# An antibody against a 2Fe-2S ferredoxin-type protein

The surface this antibody covers combines strands, adjoining loops and a helical glutamate, mixing aromatic side chains with charged ones. It belongs to a 2Fe-2S ferredoxin-type domain-containing protein from Burkholderiales.

Target sequence: MSGTFTVRLQRPGADPLQFEAPADLPVLLAAERAGLTMESSCRNGTCRSCICFMDAGSVAYRIAWPGLSLDEKREGWILPCVAYATADLQLSLPL

Starting antibody Fv: VH: EVQLVQSGAEVKKPGSSVKVSCKASGYNFLMYSVSWVRQAPGQGLEWMGEIITKAGIPYYAQKFQGRVTITADESTSTAYMELSSLRSEDTAVYYCARSNPFAGVMNYWGQGTLVTVSS VL: NFMLTQPHSVSESPGKTVTISCTRSSGSVGTYPVQWYQQRPGSAPTTVIYRGTYRHSGVPDRFSGSIDSSSNSASLTISGLKTEDEADYYCQSSDFDENVAVFGGGTKLTVL

Modelled complex:
């Protein structure tokens, strides 16, 4: 749970990126600290503009009601603006 | 209800091309890839490639690079797979599947399209 | 690239339990999750297990998936075998660096 996790991010038409996400920082903010730009709008988990797919790994949310259905969470959809890595992540952007 | 409906069976001559369609419904077409998988008679499943539907960007298995073209039409929620320079060993059932992007899980499958290549 | 190795066939009696293995040749099964598909004769495949251990919608809980890091393998376990479980079973995994999905060779399950 403690420490820093490695995030690999697949993007359409571009090489995969890798950055480090501290366990106490939302994944989106970790990406931005690494100089990456990701789609976002609300940054509070309601608008879903930051949505991406988690192929491997796990996240936790510190808000009670992220804007994801239970089925979406089970399938592996995450909201990086409010998701905290709890393992190394393999992420895919569909957008 | 997620559905993937494929075009009908085809008989082709060696050296020709085939184009199989896959009409998707019941989900947001642009949030998922469409993958193509084939199965020769009595053989296992073989991944051919996918298209990232939102971006319109395909990825192909090395074996098919240069012979396969995968496309998507957002307005009709339809993906296409075209295989050129057909040989008898291309005789197979061709499946489309809704998949998570970047060679991910194939969640839902089409009914399959038999392509027979014979002289 | 990598390979996924499955037994060619397995058999067991109704009501018993069978386990089908899937060994990945390189890259960890923990890093590259394994999926399981069922294909009954004459039918399209259907998804049984995704991301190693999760059952797809509508799949009975007698189907379970597991991971063994020491042997770098995934397993599909079917308890309480029914004759309707007679099918081919394929594992599948990915190489995210190459954007490639790979299937195992398939396992024919016979319920005697």
């Amino acid at each position: 749970m403690s420490g820093t996790f490695t995030v690999r991010l697949q993007r359409p038409g571009a090489d995969p990126l890798q950055f480090e996400a501290p366990a106490d920082l939302p994944v989106l903010l970790a990406a931005e600290r690494a100089g990456l730009t990701m789609e976002s709008s609300c940054r509070n988990g309601t608008c879903r503009s930051c949505i991406c797919f988690m192929d491997a790994g796990s996240v936790a949310y510190r808000i009670a009601w992220p804007g994801l259905s239970l089925d979406e969470k089970r399938e592996g959809w995450i909201l990086p603006c409010v998701a905290y890595a709890t393992a190394d992540l393999q992420l895919s952007l569909p957008l | 209800e997620v559905q993937l409906v494929q075009s009908g069976a085809e008989v082709k001559k060696p050296g020709s091309s085939v184009k199989v369609s896959c009409k998707a419904s019941g989900y947001n077409f642009l949030m998922y890839s469409v993958s193509w998988v084939r199965q020769a008679p009595g053989q296992g499943l073989e991944w051919m490639g996918e298209i990232i539907t939102k971006a319109g960007i395909p990825y192909y298995a090395q074996k098919f690079q240069g012979r396969v073209t995968i496309t998507a039409d957002e307005s009709t929620s339809t993906a296409y797979m075209e295989l050129s320079s057909l040989r008898s060993e291309d005789t197979a059932v061709y499946y489309c599947a809704r998949s998570n992007p970047f060679a991910g899980v194939m969640n839902y499958w089409g009914q399959g399209t038999l392509v027979t290549v014979s002289s | 690239n990598f390979m996924l190795t499955q037994p060619h066939s397995v058999s067991e009696s109704p009501g018993k339990t069978v386990t089908i293995s899937c060994t990945r040749s390189s890259g960890s099964v923990g890093t590259y999750p394994v999926q399981w598909y069922q294909q009954r004769p004459g039918s399209a495949p259907t998804t049984v297990i995704y991301r190693g251990t999760y059952r797809h919608s509508g799949v009975p809980d007698r189907f379970s998936g597991s991971i063994d890091s020491s042997s770098n393998s995934a397993s599909l376990t079917i308890s309480g075998l029914k004759t309707e479980d007679e099918a081919d079973y394929y594992c599948q995994s990915s190489d995210f660096d190459e954007n490639v999905a790979v299937f195992g060779g398939g396992t024919k399950l016979t319920v005697l």

H: and L: mark the binder's heavy and light chains, numbered sequentially rather than by an antibody scheme; unprefixed residues are the target's. All structures and outcomes are model predictions, and experiments might disagree. Each mutant is built on and compared with the parent, the best design so far.

## The strands and their borders

The first mutant is H:K54->I + H:F102->Q. The lysine rests on L95, while the phenylalanine lies against Q10, R11, P12 and S92. Think of this pair as a large downgrade to predicted binding. No reliable pose emerges; losing the aromatic ring is a plausible cause, though neither edit is isolated.

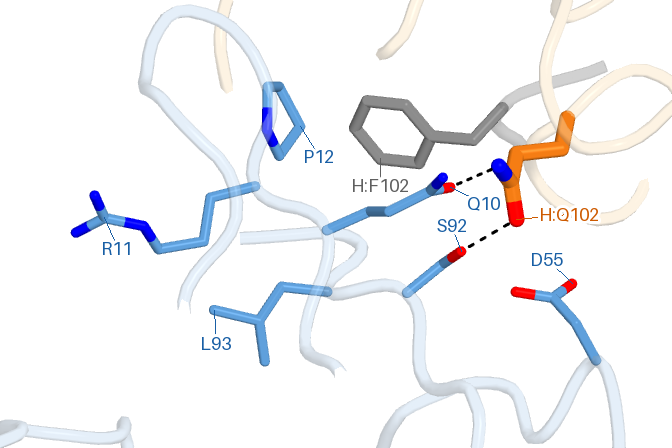
H:F102->Q near Q10, R11, P12 and S92, with the old side chain gray, the new one orange and target residues blue. Only one of the repeated predictions is pictured each time, with dashes for its possible hydrogen bonds; only those that persist from model to model count as bonds in the text.

H:N100->P + L:R51->K replaces an asparagine touching F53 and an arginine hydrogen-bonded to the R74 backbone. Put simply, this binder is predicted to stick more tightly, and it becomes the parent. Proline keeps the F53 contact, perhaps stiffening CDR-H3, while lysine reaches F53 and the M54 and E75 backbones. H:N107 also gains a hydrogen bond to E75.

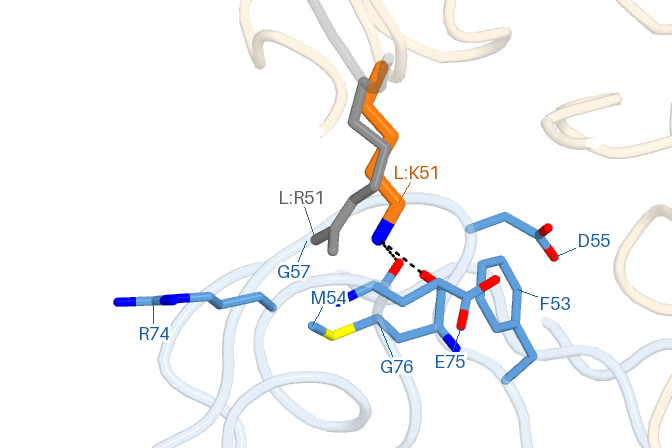
L:R51->K near F53, M54, R74 and E75.

L:K51->R + L:H56->Q reverts that lysine and changes a histidine with no stable contact. For this variant, the modelled interface binds about the same, so the parent stays. Arginine only grazes the target, suggesting that the previous gain owes more to the proline.

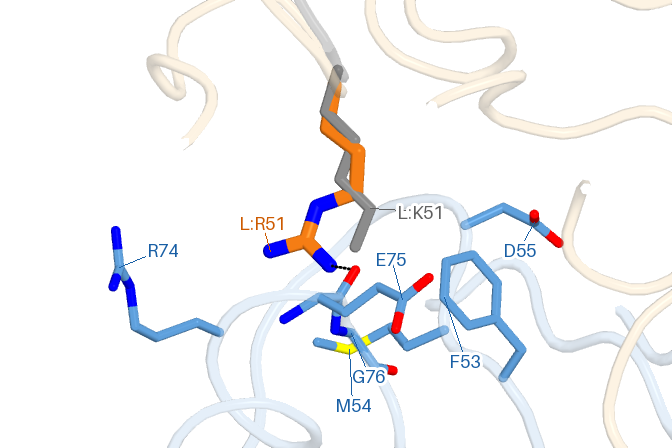
L:K51->R near M54, D55, R74 and E75.

H:Y32->W + H:R98->E alters a tyrosine that contacts and hydrogen-bonds with E75 and W77, and an arginine salt-bridged to E75. Think of it as a severe predicted downgrade. The complex cannot be placed confidently; glutamate probably repels E75, and tryptophan lacks tyrosine's hydroxyl.

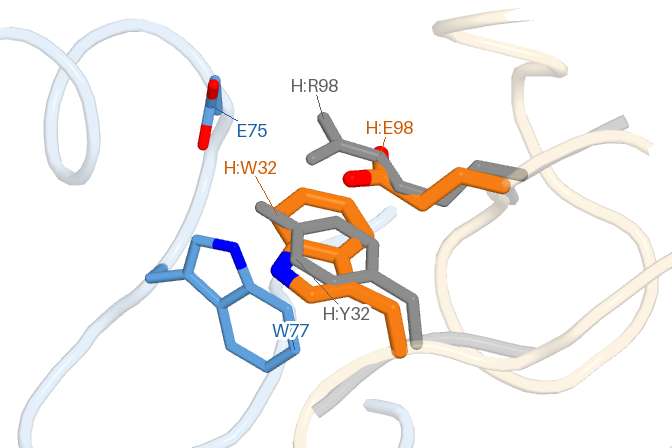
H:Y32->W + H:R98->E beside E75 and W77.

In H:P101->N + L:F96->T, the outgoing proline touches L93 and P94, and the phenylalanine Q10, D55 and Q90. Put simply, this binder is expected to stick far less tightly. It has no trustworthy pose, but polar replacements may suit these packing positions poorly.

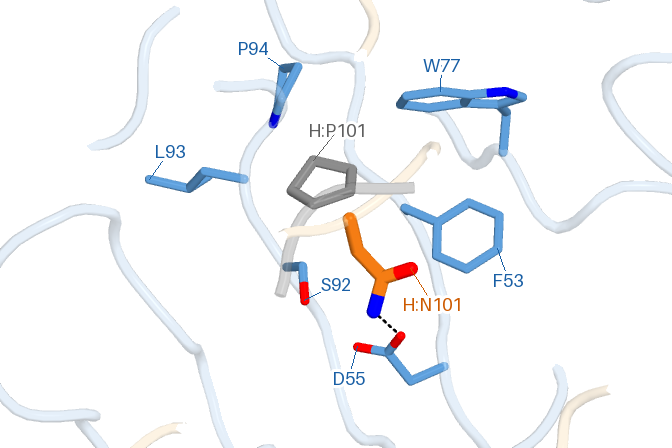
H:P101->N near S92, L93 and P94.

H:P100->W + L:D97->W replaces the proline on F53 and an aspartate salt-bridged to R8. For this variant, the computed interface binds far worse. H:W100 meets F53 and E75, and L:W97 meets R8 and P16. The added bulk apparently cannot compensate for losing the charge pair and the loop's constraint.

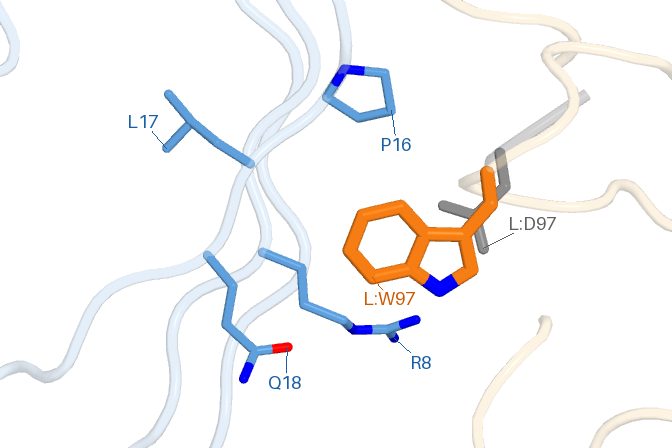
L:D97->W near R8 and P16.

## The C-terminal tail and the R8 edge

H:K54->G removes a side chain lying against P94 and L95. Think of it as a predicted upgrade, carried into the new parent. Glycine only brushes those residues, so the benefit may come from taking bulk and charge away from nonpolar side chains, or from freeing the CDR-H2 backbone.

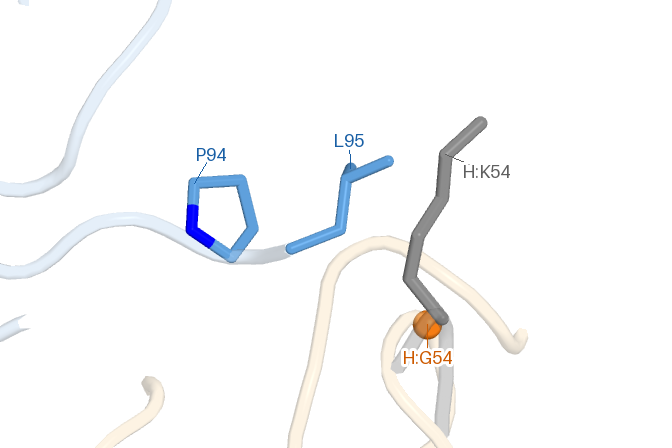
H:K54->G beside P94 and L95.

L:F96->L changes a residue that touches D55 and Q90 and hydrogen-bonds to Q10 through its own backbone. Put simply, the binder is predicted to stick much as before, and the parent stays. Leucine loses D55 but retains Q90 and the backbone bond, so the ring seems dispensable.

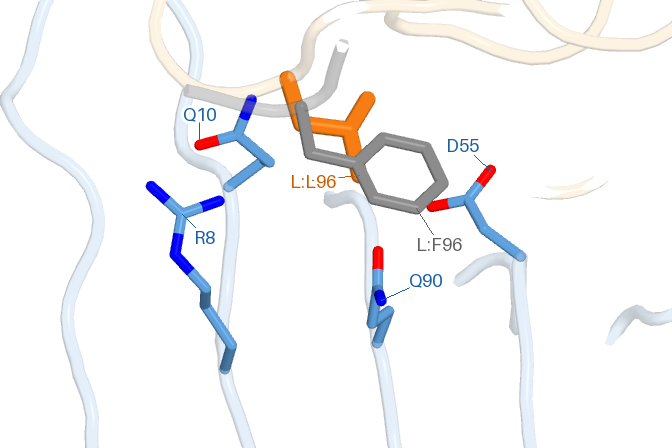
L:F96->L near Q10, D55 and Q90.

H:P100->K + L:D97->E again changes the partners of F53 and R8. For this variant, the modelled interface binds worse. Lysine still touches F53 and glutamate still pairs with R8, so these contacts explain little. H:P101 loses L93, possibly reflecting a shifted loop.

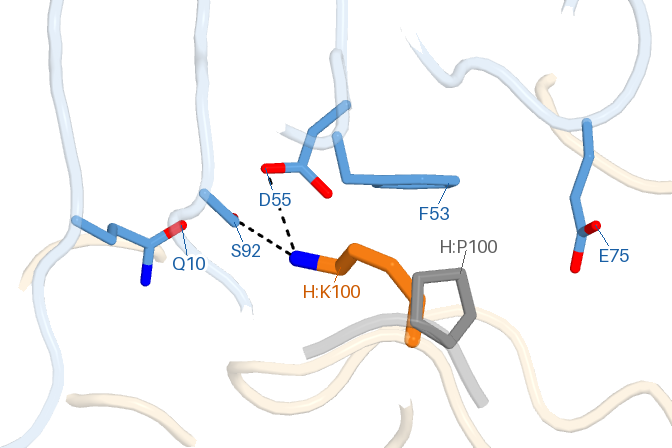
H:P100->K near F53, D55 and E75.

H:P101->W + L:K51->R replaces a proline nestled among W77, S92, L93 and P94, and the lysine bonded to the M54 and E75 backbones. Think of this as a major predicted downgrade, with no dependable pose. Since that arginine is tolerated in an earlier mutant, crowding by tryptophan is the likelier cause.

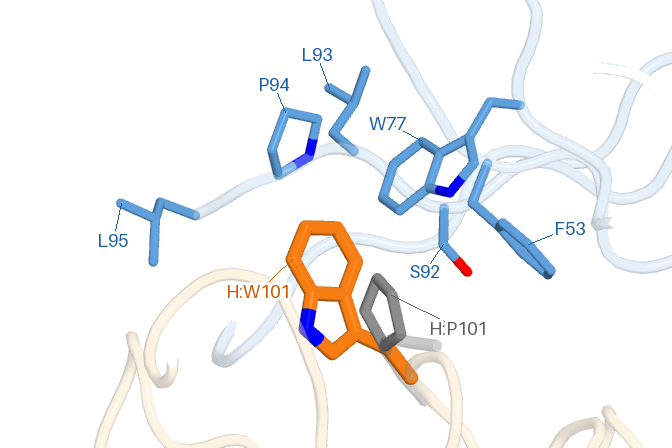
H:P101->W near W77, S92, L93 and P94.

H:A55->Y + H:Y59->K changes an alanine on P12 and a tyrosine hydrogen-bonded to the G13 backbone. Put simply, the predicted grip is far weaker. H:Y55 keeps P12 and adds P94 and L95, including a hydrogen bond to the L95 backbone, but H:K59 finds no lasting partner. Losing the G13 bond, or accommodating the new ring, may outweigh those gains.

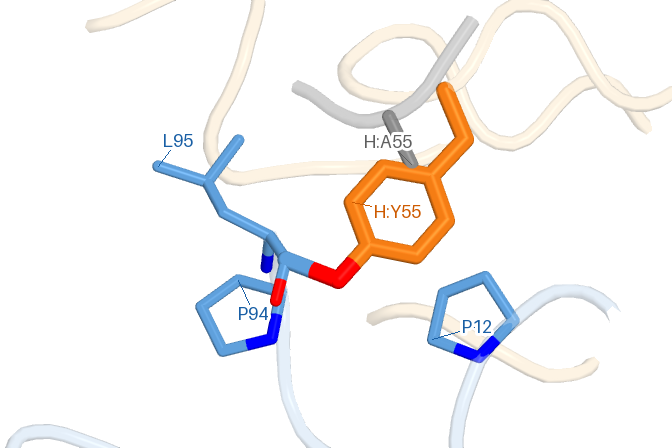
H:A55->Y near P12, P94 and L95.

## Around F53, D55 and W77

H:G104->R + H:V105->R changes CDR-H3 residues with no persistent target contact. For this variant, the computed interface binds better, and both edits enter the parent. H:R105 forms a salt bridge with D55, H:R104 stays unengaged, and H:P101 gains F53. The charge pair is a plausible explanation, although neither arginine is tested alone.

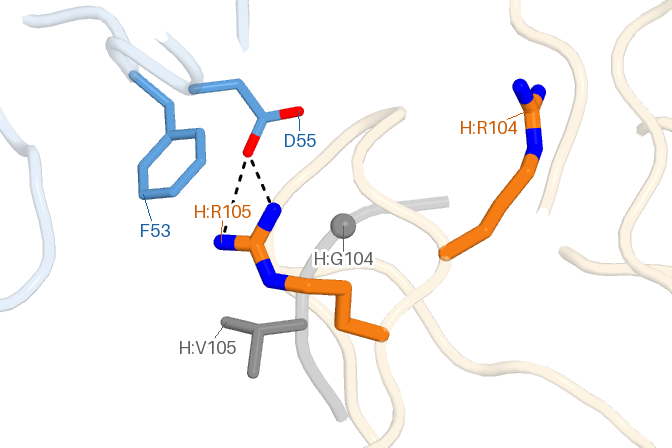
H:G104->R + H:V105->R with F53 and D55.

H:M31->I swaps a methionine touching I51, W77 and P94. Think of it as neutral for predicted binding; the parent keeps methionine. Isoleucine retains W77 and P94, suggesting that reaching I51 adds little.

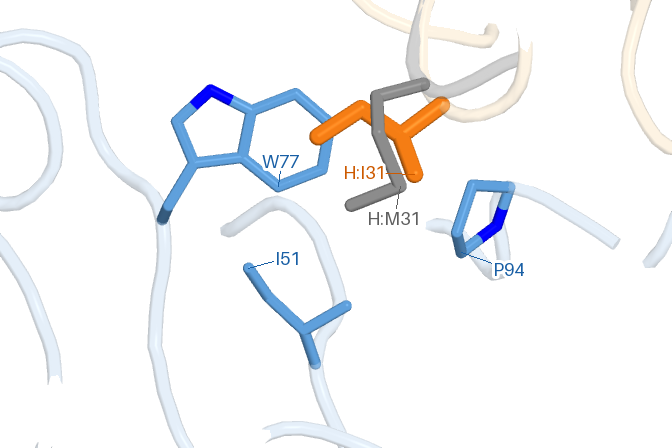
H:M31->I near I51, W77 and P94.

H:G54->Y + H:P101->A replaces the glycine skimming the tail and a proline contacting F53, W77, S92 and P94, with its backbone bonded to S92. Put simply, this binder is expected to hold far less tightly. Tyrosine reaches L95, while alanine keeps only F53. Renewed bulk by the tail and thinner central packing could both contribute.

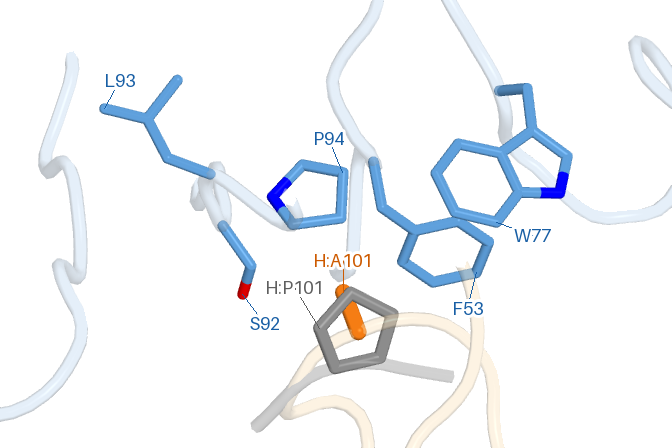
H:P101->A near F53, W77, S92 and P94.

## The P12 loop and the wider interface

H:F102->I + L:V100->L changes the ring against Q10, R11, P12 and S92, plus a valine without a stable contact. For this variant, the modelled interface binds far worse. Isoleucine loses R11 and P12, and leucine remains unengaged. As with glutamine earlier, the replacement probably cannot cover what the flat ring does.

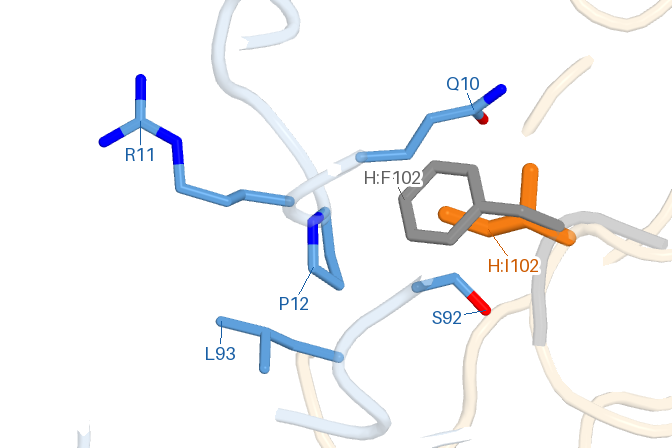
H:F102->I near Q10, R11, P12 and S92.

H:Y32->N + H:Y59->L removes the tyrosine bonded to E75 and W77 and the one bonded to G13. Think of it as a large predicted downgrade. Asparagine scarcely reaches W77 and leucine makes no steady contact, suggesting that tyrosine's length and hydroxyl matter at one or both sites.

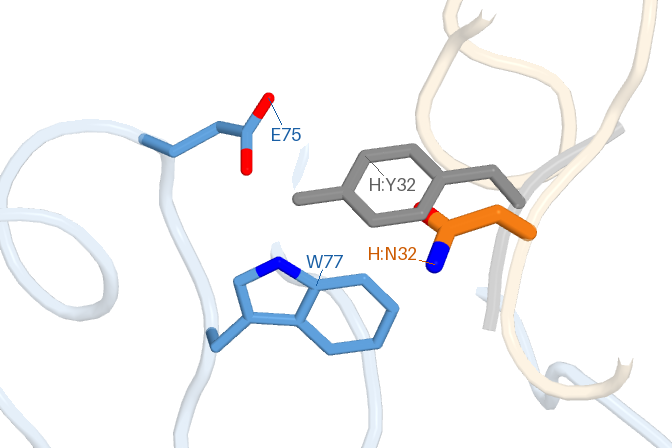
H:Y32->N beside E75 and W77.

H:I52->T + H:P101->A alters an isoleucine on P12 and the proline among F53, W77, S92 and P94. Put simply, the binder is predicted to stick less tightly. Threonine only grazes P12, alanine retains S92 and P94, and the H:R105 salt bridge disappears. Both smaller side chains probably loosen the fit.

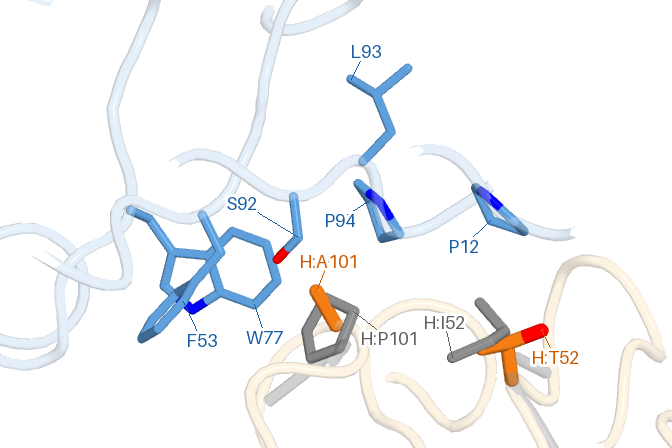
H:I52->T + H:P101->A with P12, F53, W77, S92 and P94.

L:V100->I enlarges a valine that has no consistent target partner. For this variant, the computed interface binds about the same, and the parent stays. Isoleucine is also unengaged, which likely explains the indifference.

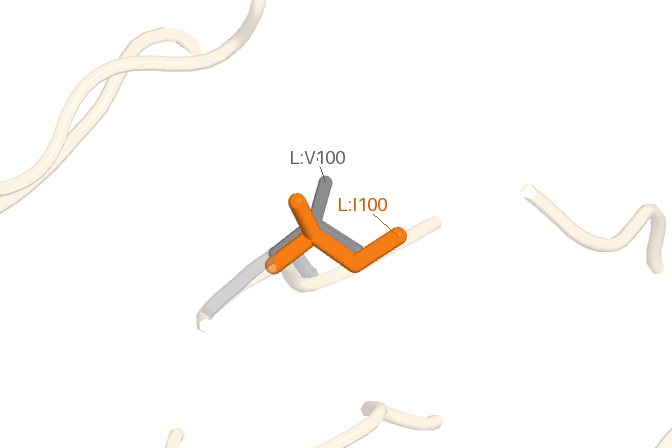
L:V100->I, with no target residue close enough to draw.

## What this surface wants

The best design carries H:K54->G + H:N100->P + H:G104->R + H:V105->R + L:R51->K. It is predicted to bind far better than the start, with a confidently modelled interface.

Final sequence: VH: EVQLVQSGAEVKKPGSSVKVSCKASGYNFLMYSVSWVRQAPGQGLEWMGEIITGAGIPYYAQKFQGRVTITADESTSTAYMELSSLRSEDTAVYYCARSPPFARRMNYWGQGTLVTVSS VL: NFMLTQPHSVSESPGKTVTISCTRSSGSVGTYPVQWYQQRPGSAPTTVIYKGTYRHSGVPDRFSGSIDSSSNSASLTISGLKTEDEADYYCQSSDFDENVAVFGGGTKLTVL

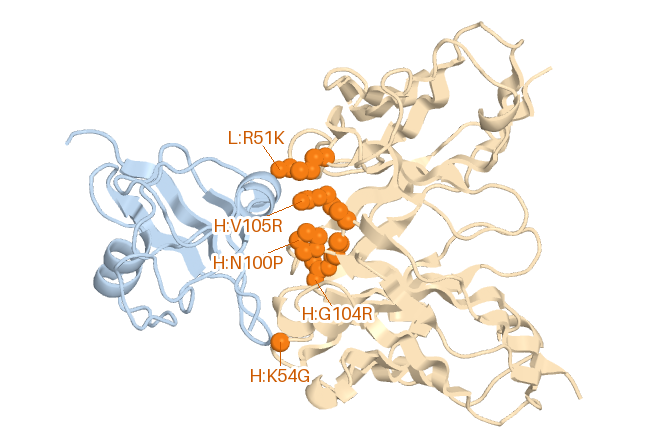
The final complex, with the target pale blue, the binder pale orange and side chains that differ from the start as orange spheres.

The predictions favor a snug CDR-H3 core: H:P100 on F53, H:P101 among F53, W77, S92 and P94, and aromatic H:F102 across Q10 to P12. Around it they favor complementary charges, with H:R98 facing E75, H:R105 facing D55 and L:D97 facing R8. Tyrosines H:Y32 and H:Y59 supply hydrogen bonds, and nonpolar H:I52 covers P12. Most of these preferences are inferred from paired edits.

Beside the target's tail, the predictions favor glycine at H:54, the one gain traced to a lone edit. Conservative swaps appear tolerated at H:31, L:51, L:96 and L:100. The predictions argue against resizing the core residues, pointing an acid at E75, or trading established polar bonds for extra bulk.